# Shaping a minibinder against a flatworm ferredoxin domain

Our target was a 2Fe-2S ferredoxin-type domain-containing protein from Platyhelminthes, the flatworms, and the sequence may represent just one domain of it.

Target sequence: MNRFFRVQLTFEWPDGGGRKTVQANVGDTLFDVVLNNNLDIDGFGACDGELACSTCHLILSDDVYNRLPNPPSEEELDLLDTAPLITDTSRLGCQVIVSEEMDGALIKIPEFVFDTRP

The site consisted mostly of loops, mixing acidic side chains, exposed backbone and hydrophobic patches. A minibinder of 92 residues faced it with its second and third helices.

Starting binder: NLLKKFKKLIKLHKVAMKKFSNSKKARRGHKRMLKWFKKVEKSKDERRILYAIFVIKQVLDKYAKKLKKSGDLEKYEKAKKALKIFEKIISQ

Predicted structure:
């Protein structure tokens, strides 16, 4: 039953790049939602969801983040710890499963830049 | 000369992925990375180039760890060699 429910998710681009609201199938990952809707996020999902990179980094609101059934795994945290522009509510999109409770959620896309010099 | 290093690292990434990545997901990710690398290269934006270099290392590190854990020691040694070459390019 829940597999066939759809929710609306709004993605917000950095630096005034706008917002786009899409339909998302419950049970898909946020990684799937981005790819299935052809969202223009450069470099997104470089490892194709194999949990080998941080390019599916997305920023959730506090309430959405705290309602997710599972905390990030140790492997996800290792990748997030080194990602630029990490926040307290950052997740890797391949690890976040869309649920009915996410209807109307705002998801922020970080700027994929690294300005730290060695 | 950051762009020159990036071009060398793209080459390293291509060779390394052929040697120790054989899943359908890895091949799709590799194609996506190459498309992204072309955009970053054209941008000549140092911050974007640095991030792309970081992702190359991130991917090499994670695949090396996965290969060690799975016991594929031949591919693990190839991944370690790729990481050494990565560091050599960065230090030039």

Every structure and outcome here was computed, and none was tested at the bench.

## Helices 2 and 3 against the target's loops

When it came to asparagine in place of both Arg32 and Phe54 of the binder, predicted binding got worse than in the starting design. Arg32 had made a salt bridge with target Asp48 and a hydrogen bond to the backbone of target Gly45, whereas the shorter, neutral asparagine hardly reached that loop. Asn54 traded packing on target Thr82 and Ala83 for a hydrogen bond to the Thr82 backbone and contact with Phe114. Either mutation could have been responsible, and the start remained the current lead.

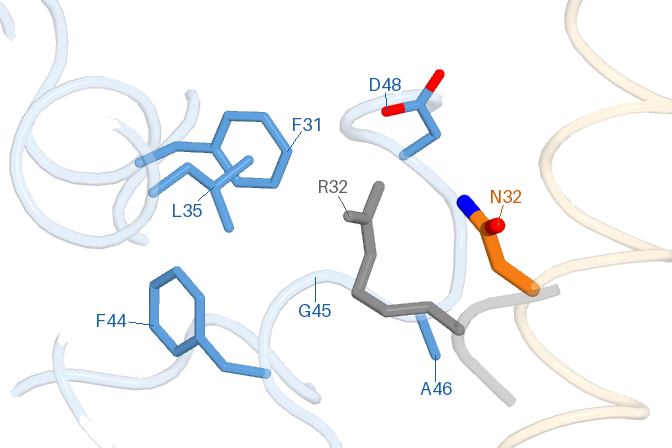
Asparagine in place of binder Arg32 near target Gly45 and Asp48, with the old side chain gray, the new one orange and target residues blue. Throughout, dashed lines are the polar contacts of just the one model drawn; the text goes by what most predictions agree on, which may be fewer bonds.

A design with alanine in place of Arg32 and leucine in place of Gln58 was set against the current lead, and its predicted binding was far inferior. Binder Gln58 had hydrogen-bonded to both backbone and side chain of target Ser54, which leucine's side chain cannot do. No reliable binding arrangement emerged, so we could only infer that removing polar anchors from both helices was costly.

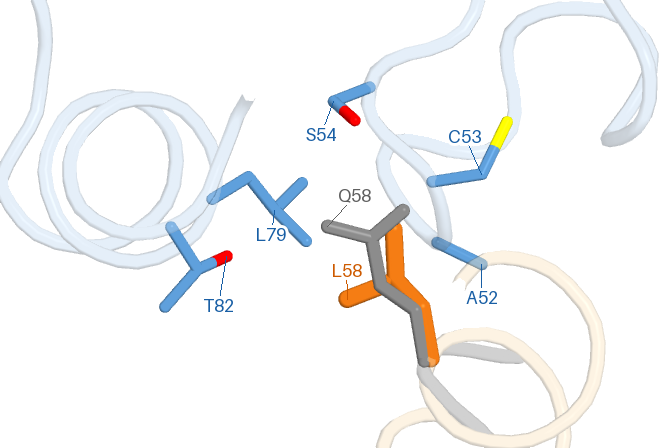
Leucine in place of binder Gln58, overlaid on the earlier design's pose near target Cys53 and Ser54.

The prediction for glutamate in place of Lys25 and serine in place of Arg47 was that binding stayed about the same. Glu25 still touched target Asp48 but left Glu50. Ser47 gave up the salt bridge to target Glu111, kept the backbone hydrogen bond with Phe114 and added bonds to Phe114 and Thr116, which may have compensated. Neither mutation was kept.

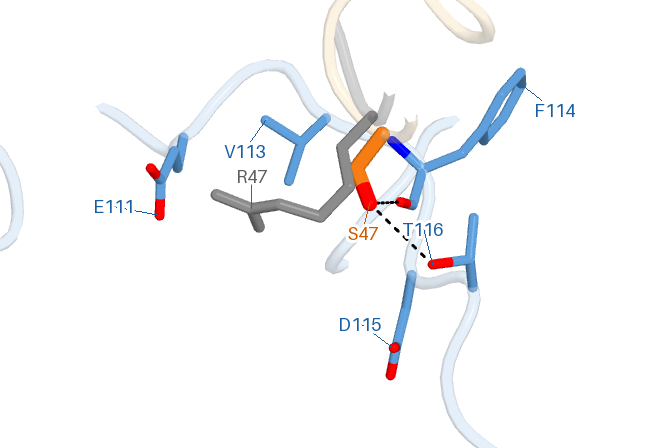
Serine in place of binder Arg47, beside target Glu111, Phe114 and Thr116.

With phenylalanine in place of Glu46 and glutamine in place of Arg47, modelled binding again stayed roughly where it was. Glu46 had lacked a steady partner, while Phe46 rested on target Thr116. Gln47 lay against target Phe114 and hydrogen-bonded to Thr116. The bridge to target Glu111 thus looked replaceable, and the current lead stood.

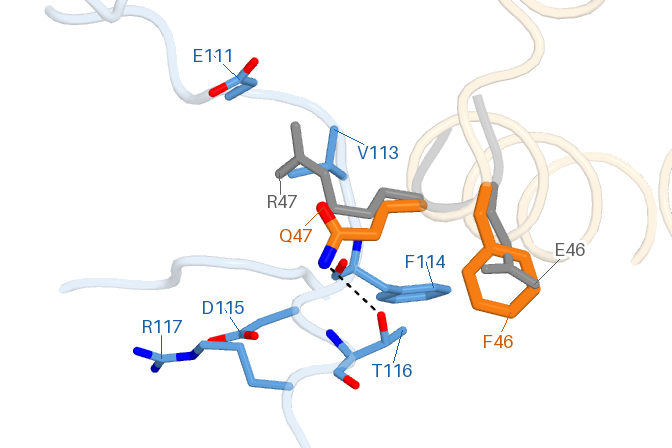
Glutamine in place of binder Arg47 and phenylalanine in place of Glu46, near target Phe114 and Thr116.

The next design had proline in place of Arg32, phenylalanine in place of Lys39, arginine in place of Tyr51 and asparagine in place of Gln58. Its computed binding was far inferior, with no dependable placement on the target. Besides changing both polar anchors, it removed Lys39's charge beside target Asp42 and Tyr51's ring beside target Pro84 and Phe112. Proline may also have disrupted helix 2, but these effects could not be separated.

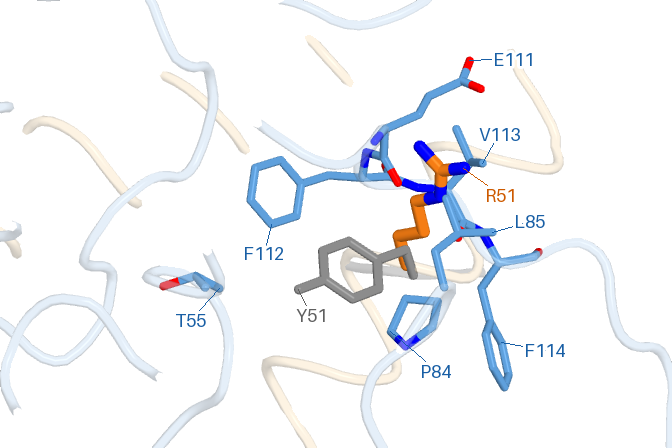
Arginine in place of binder Tyr51, overlaid on the earlier design's pose near target Pro84, Phe112 and Phe114.

## Helix 3 and the target's stretch from Glu50 to Ser54

Valine in place of Lys62, together with arginine in place of Lys66, was expected to strengthen binding. Val62 kept the contact with target Ala52 but surrendered the salt bridge to Glu75. Arg66 took over that bridge and hydrogen-bonded to the backbone of target Glu50 and Leu51, where lysine had only grazed Glu50. Arginine's broad, charged tip can serve several partners at once, which plausibly helped. Both mutations were carried forward in the new lead.

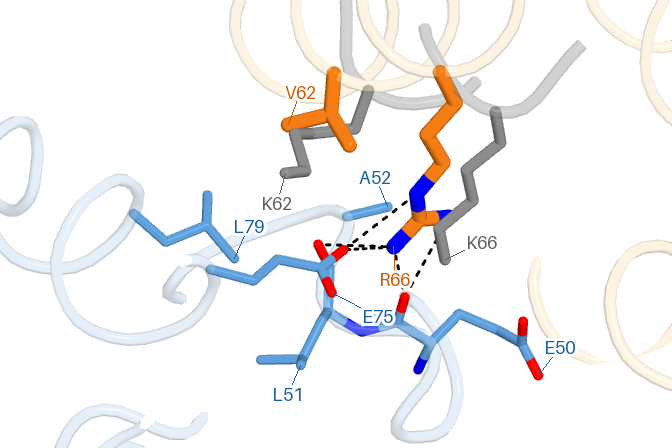
Valine in place of binder Lys62 and arginine in place of Lys66, with target Glu50, Leu51, Ala52 and Glu75.

Now, with leucine in place of Phe54 and arginine in place of Gln58, predicted binding got much worse. In the current lead, Gln58 hydrogen-bonded to target Ser54 and Thr82 while nestling against Cys53 and Leu79. Arginine retained only the Leu79 contact, suggesting that polarity without the matching geometry was insufficient. Leu54, meanwhile, shifted from target Pro84 to Phe114.

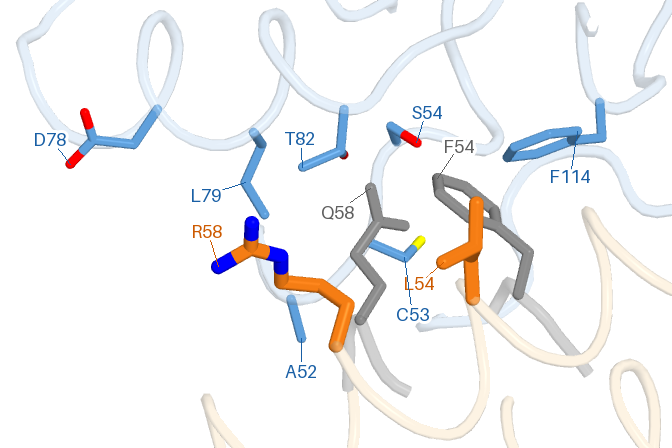
Arginine in place of binder Gln58 and leucine in place of Phe54, near target Ser54, Leu79, Thr82 and Phe114.

A design combining leucine in place of Arg32, valine in place of Arg47, arginine in place of Leu50 and tyrosine in place of Arg66 fell far below the current lead in modelled binding. There was no trustworthy complex to inspect. Likely costs included losing the arginines that held target Asp48 and Glu75, and putting a charge where binder Leu50 had leaned on target Phe114 and Thr116.

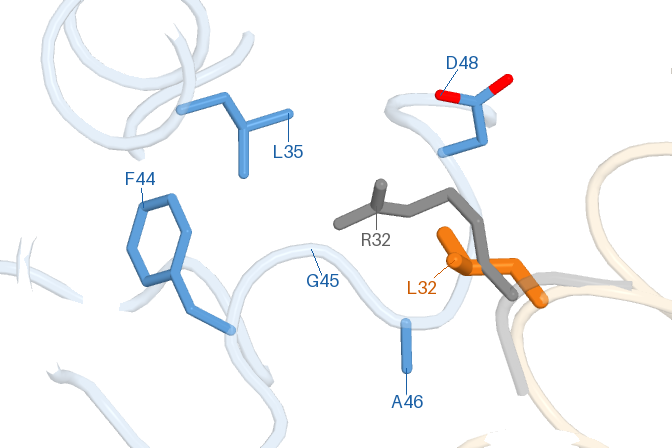
Leucine in place of binder Arg32, with target Leu35, Phe44, Gly45 and Asp48.

## Around target Asp48 and Ser54

The forecast for glycine in place of Arg28 and leucine in place of Gly29 was weaker binding. Gly28 lost the arginine's salt bridge to target Asp48. Leu29 pressed a bulky, nonpolar group against that same acid, where glycine had only skimmed the loop. Lost charge pairing, crowding or a more flexible helix could each have contributed.

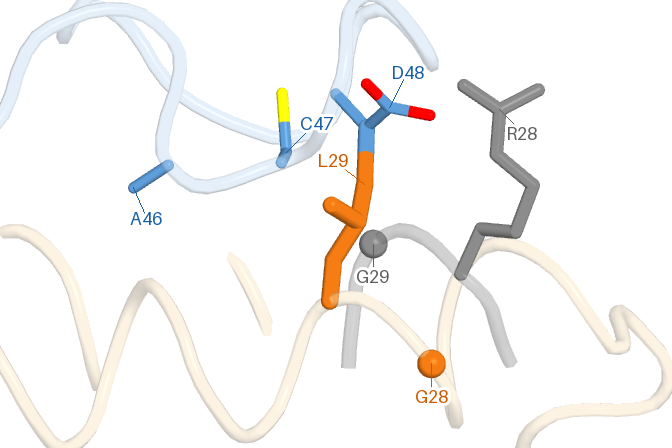
Leucine in place of binder Gly29 and glycine in place of Arg28, beside target Ala46, Cys47 and Asp48.

When it came to glutamine in place of Arg32, tryptophan in place of Glu46, tyrosine in place of Phe54 and alanine in place of Val59, computed binding got worse. Gln32 preserved the hydrogen bond to target Gly45 but lost the links to Leu35, Phe44 and Asp48. Trp46 found no steady partner, and Tyr54 left target Pro84. A new backbone hydrogen bond between Ala59 and target Ala52 apparently could not make up the difference.

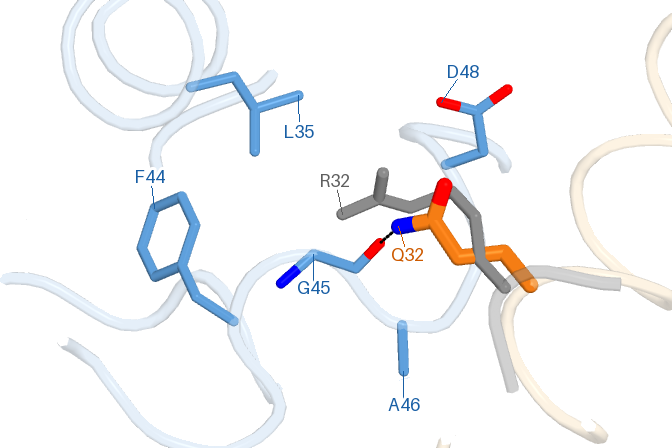
Glutamine in place of binder Arg32, near target Phe44, Gly45 and Asp48.

Set against the current lead, a design with valine in place of Gln58 and lysine in place of Tyr63 was far inferior in predicted binding. Val58 touched target Cys53 but offered no hydrogen bonds to Ser54 or Thr82. Lys63 made no lasting contact, but the tyrosine had only brushed target Ala52, so losing the glutamine seemed the likelier cause.

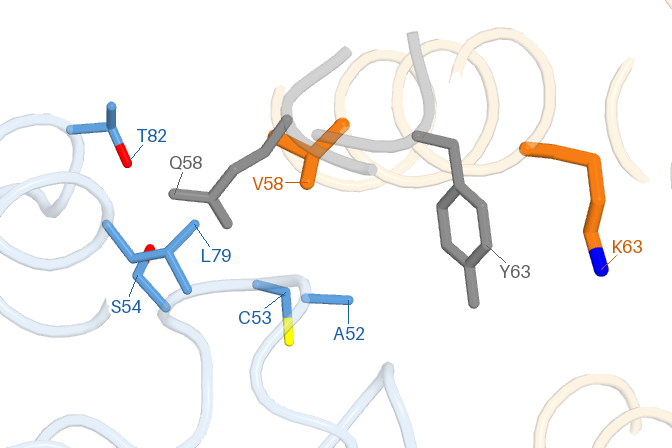
Valine in place of binder Gln58 and lysine in place of Tyr63, with target Ala52, Cys53, Ser54 and Thr82.

Aspartate in place of Arg32, along with tyrosine in place of Phe54, was expected to weaken binding greatly. This time Tyr54 stayed on target Pro84 and added a hydrogen bond to the Thr82 backbone. Asp32, however, brought a negative charge close to target Asp48. Turning an attraction into a repulsion probably did much of the damage.

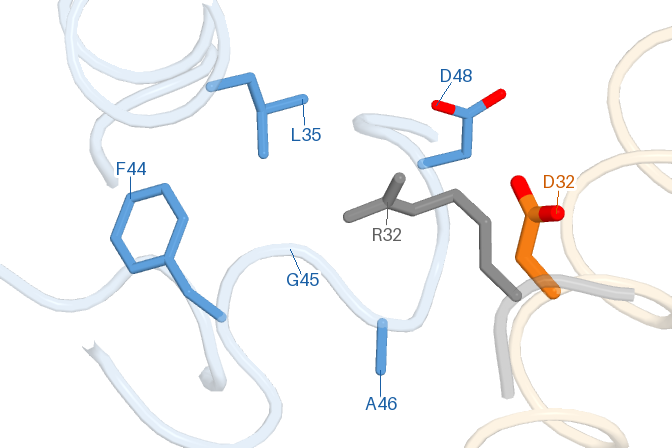
Aspartate in place of binder Arg32, beside target Gly45 and Asp48.

## The surfaces around target Pro84 and Cys47

With alanine in place of Gly29, isoleucine in place of Phe37, glycine in place of Lys44 and methionine in place of Phe54, predicted binding got better. Ala29 set its methyl group against target Cys47, which glycine had scarcely reached. Flexible Met54 kept the contact with target Pro84 and extended to Phe114, while binder positions 37 and 44 had no steady target contact before or after. Closer packing may explain the gain, which came even though binder Arg32 lost its salt bridge. All four mutations entered the current lead.

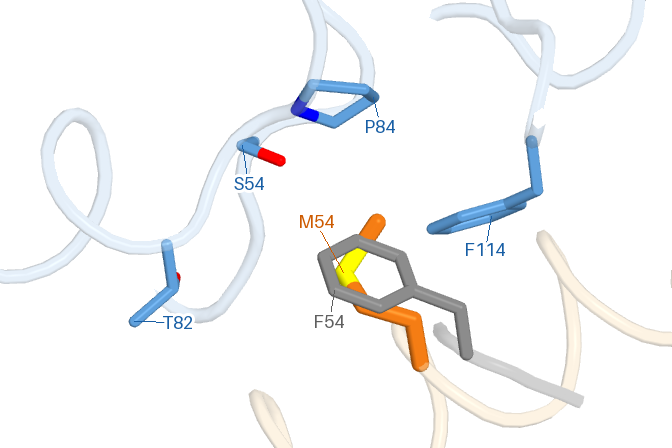
Methionine in place of binder Phe54, near target Thr82, Pro84 and Phe114.

A design with glutamate in place of Tyr51 and phenylalanine in place of Tyr63 was compared with that lead, and its modelled binding was inferior. Glu51 still touched target Phe112 and Phe114 but lost Thr55 and Pro84, and a charge presumably suited this largely nonpolar patch less well than a ring. Phe63 lost the faint contact with target Ala52.

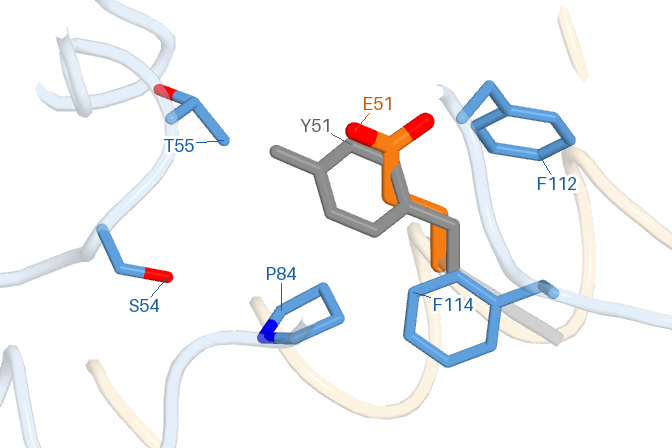
Glutamate in place of binder Tyr51, among target Thr55, Pro84, Phe112 and Phe114.

The prediction for alanine in place of Met33 and methionine in place of Val59 was stronger binding. Ala33 stayed against target Ala46 and gained a backbone hydrogen bond with it, perhaps because a smaller side chain let the loop approach. Met59 retained the backbone bond with target Ala52 and used its extra length to cover Ala52 and Cys47. The pair was carried forward.

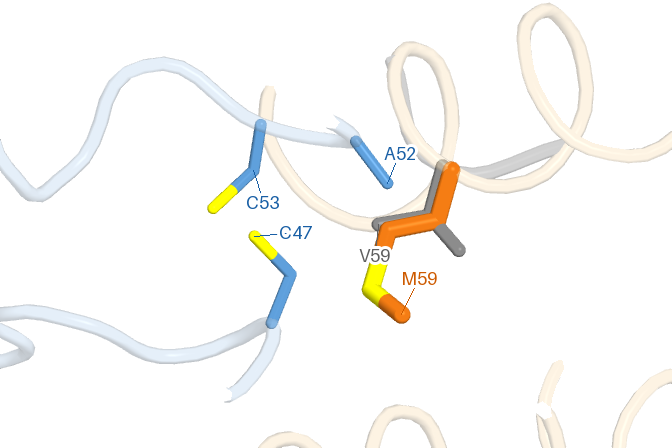
Methionine in place of binder Val59, with target Cys47, Ala52 and Cys53.

Now, with arginine in place of Ala29 and methionine in place of Ala33, computed binding got much worse. Arg29 kept alanine's contacts with target Cys47 and Glu50, reached Asp48 and formed a salt bridge with Glu50. Yet Met33 lost the backbone bond to target Ala46 and hardly touched it, and binder Met54 came off target Pro84. Extra bulk beside the loop may have outweighed the new charge pair.

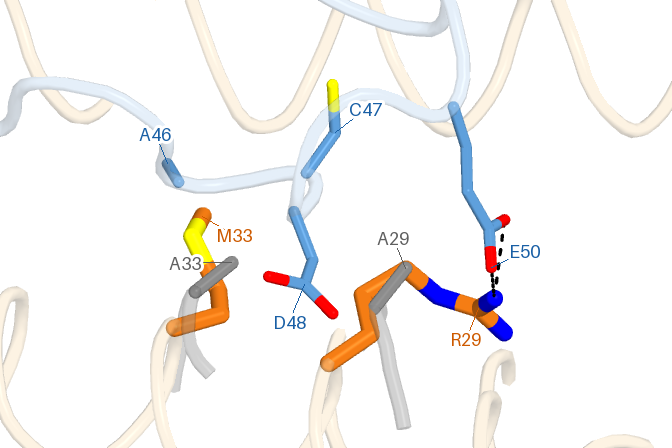
Arginine in place of binder Ala29 and methionine in place of Ala33, beside target Ala46, Cys47, Asp48 and Glu50.

## The whole interface

The best design overall was the one that introduced Ala33 and Met59, having inherited Ala29, Ile37, Gly44, Met54, Val62 and Arg66. Its predicted binding was far better than that of the start, and its interface was modelled with confidence.

Final binder: NLLKKFKKLIKLHKVAMKKFSNSKKARRAHKRALKWIKKVEKSGDERRILYAIMVIKQMLDVYAKRLKKSGDLEKYEKAKKALKIFEKIISQ

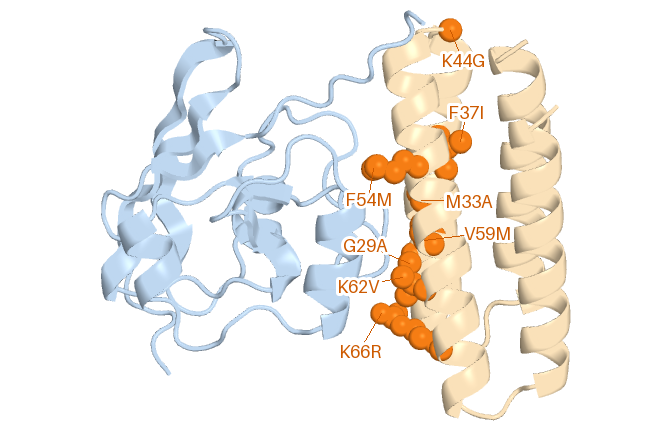
The final complex, with the target pale blue, the binder pale orange and side chains that differ from the start as orange spheres.

So what did this target want? Mutations always came in groups, so preferences at single positions remained inferences. On binder helix 2, the predictions favored arginine at 32, facing target Gly45 and Asp48, and small alanines at 29 and 33, close against the same loop. Binder Trp36, never varied, hydrogen-bonded to target Asp42.

On binder helix 3, they favored glutamine at 58 for hydrogen bonds to target Ser54 and Thr82, and tyrosine at 51 against target Pro84, Phe112 and Phe114. Methionines at binder positions 54 and 59 and valine at 62 supplied nonpolar packing, arginine at 66 reached the target's backbone, and position 47 tolerated neutral polar residues.

The predictions argued against replacing binder Arg32 or Gln58, placing an acid at 32 or a charge at 51, and crowding positions 29 and 33. They favored a binder that met the target's exposed backbone with well-placed hydrogen bonds and left room for its loops to lie close.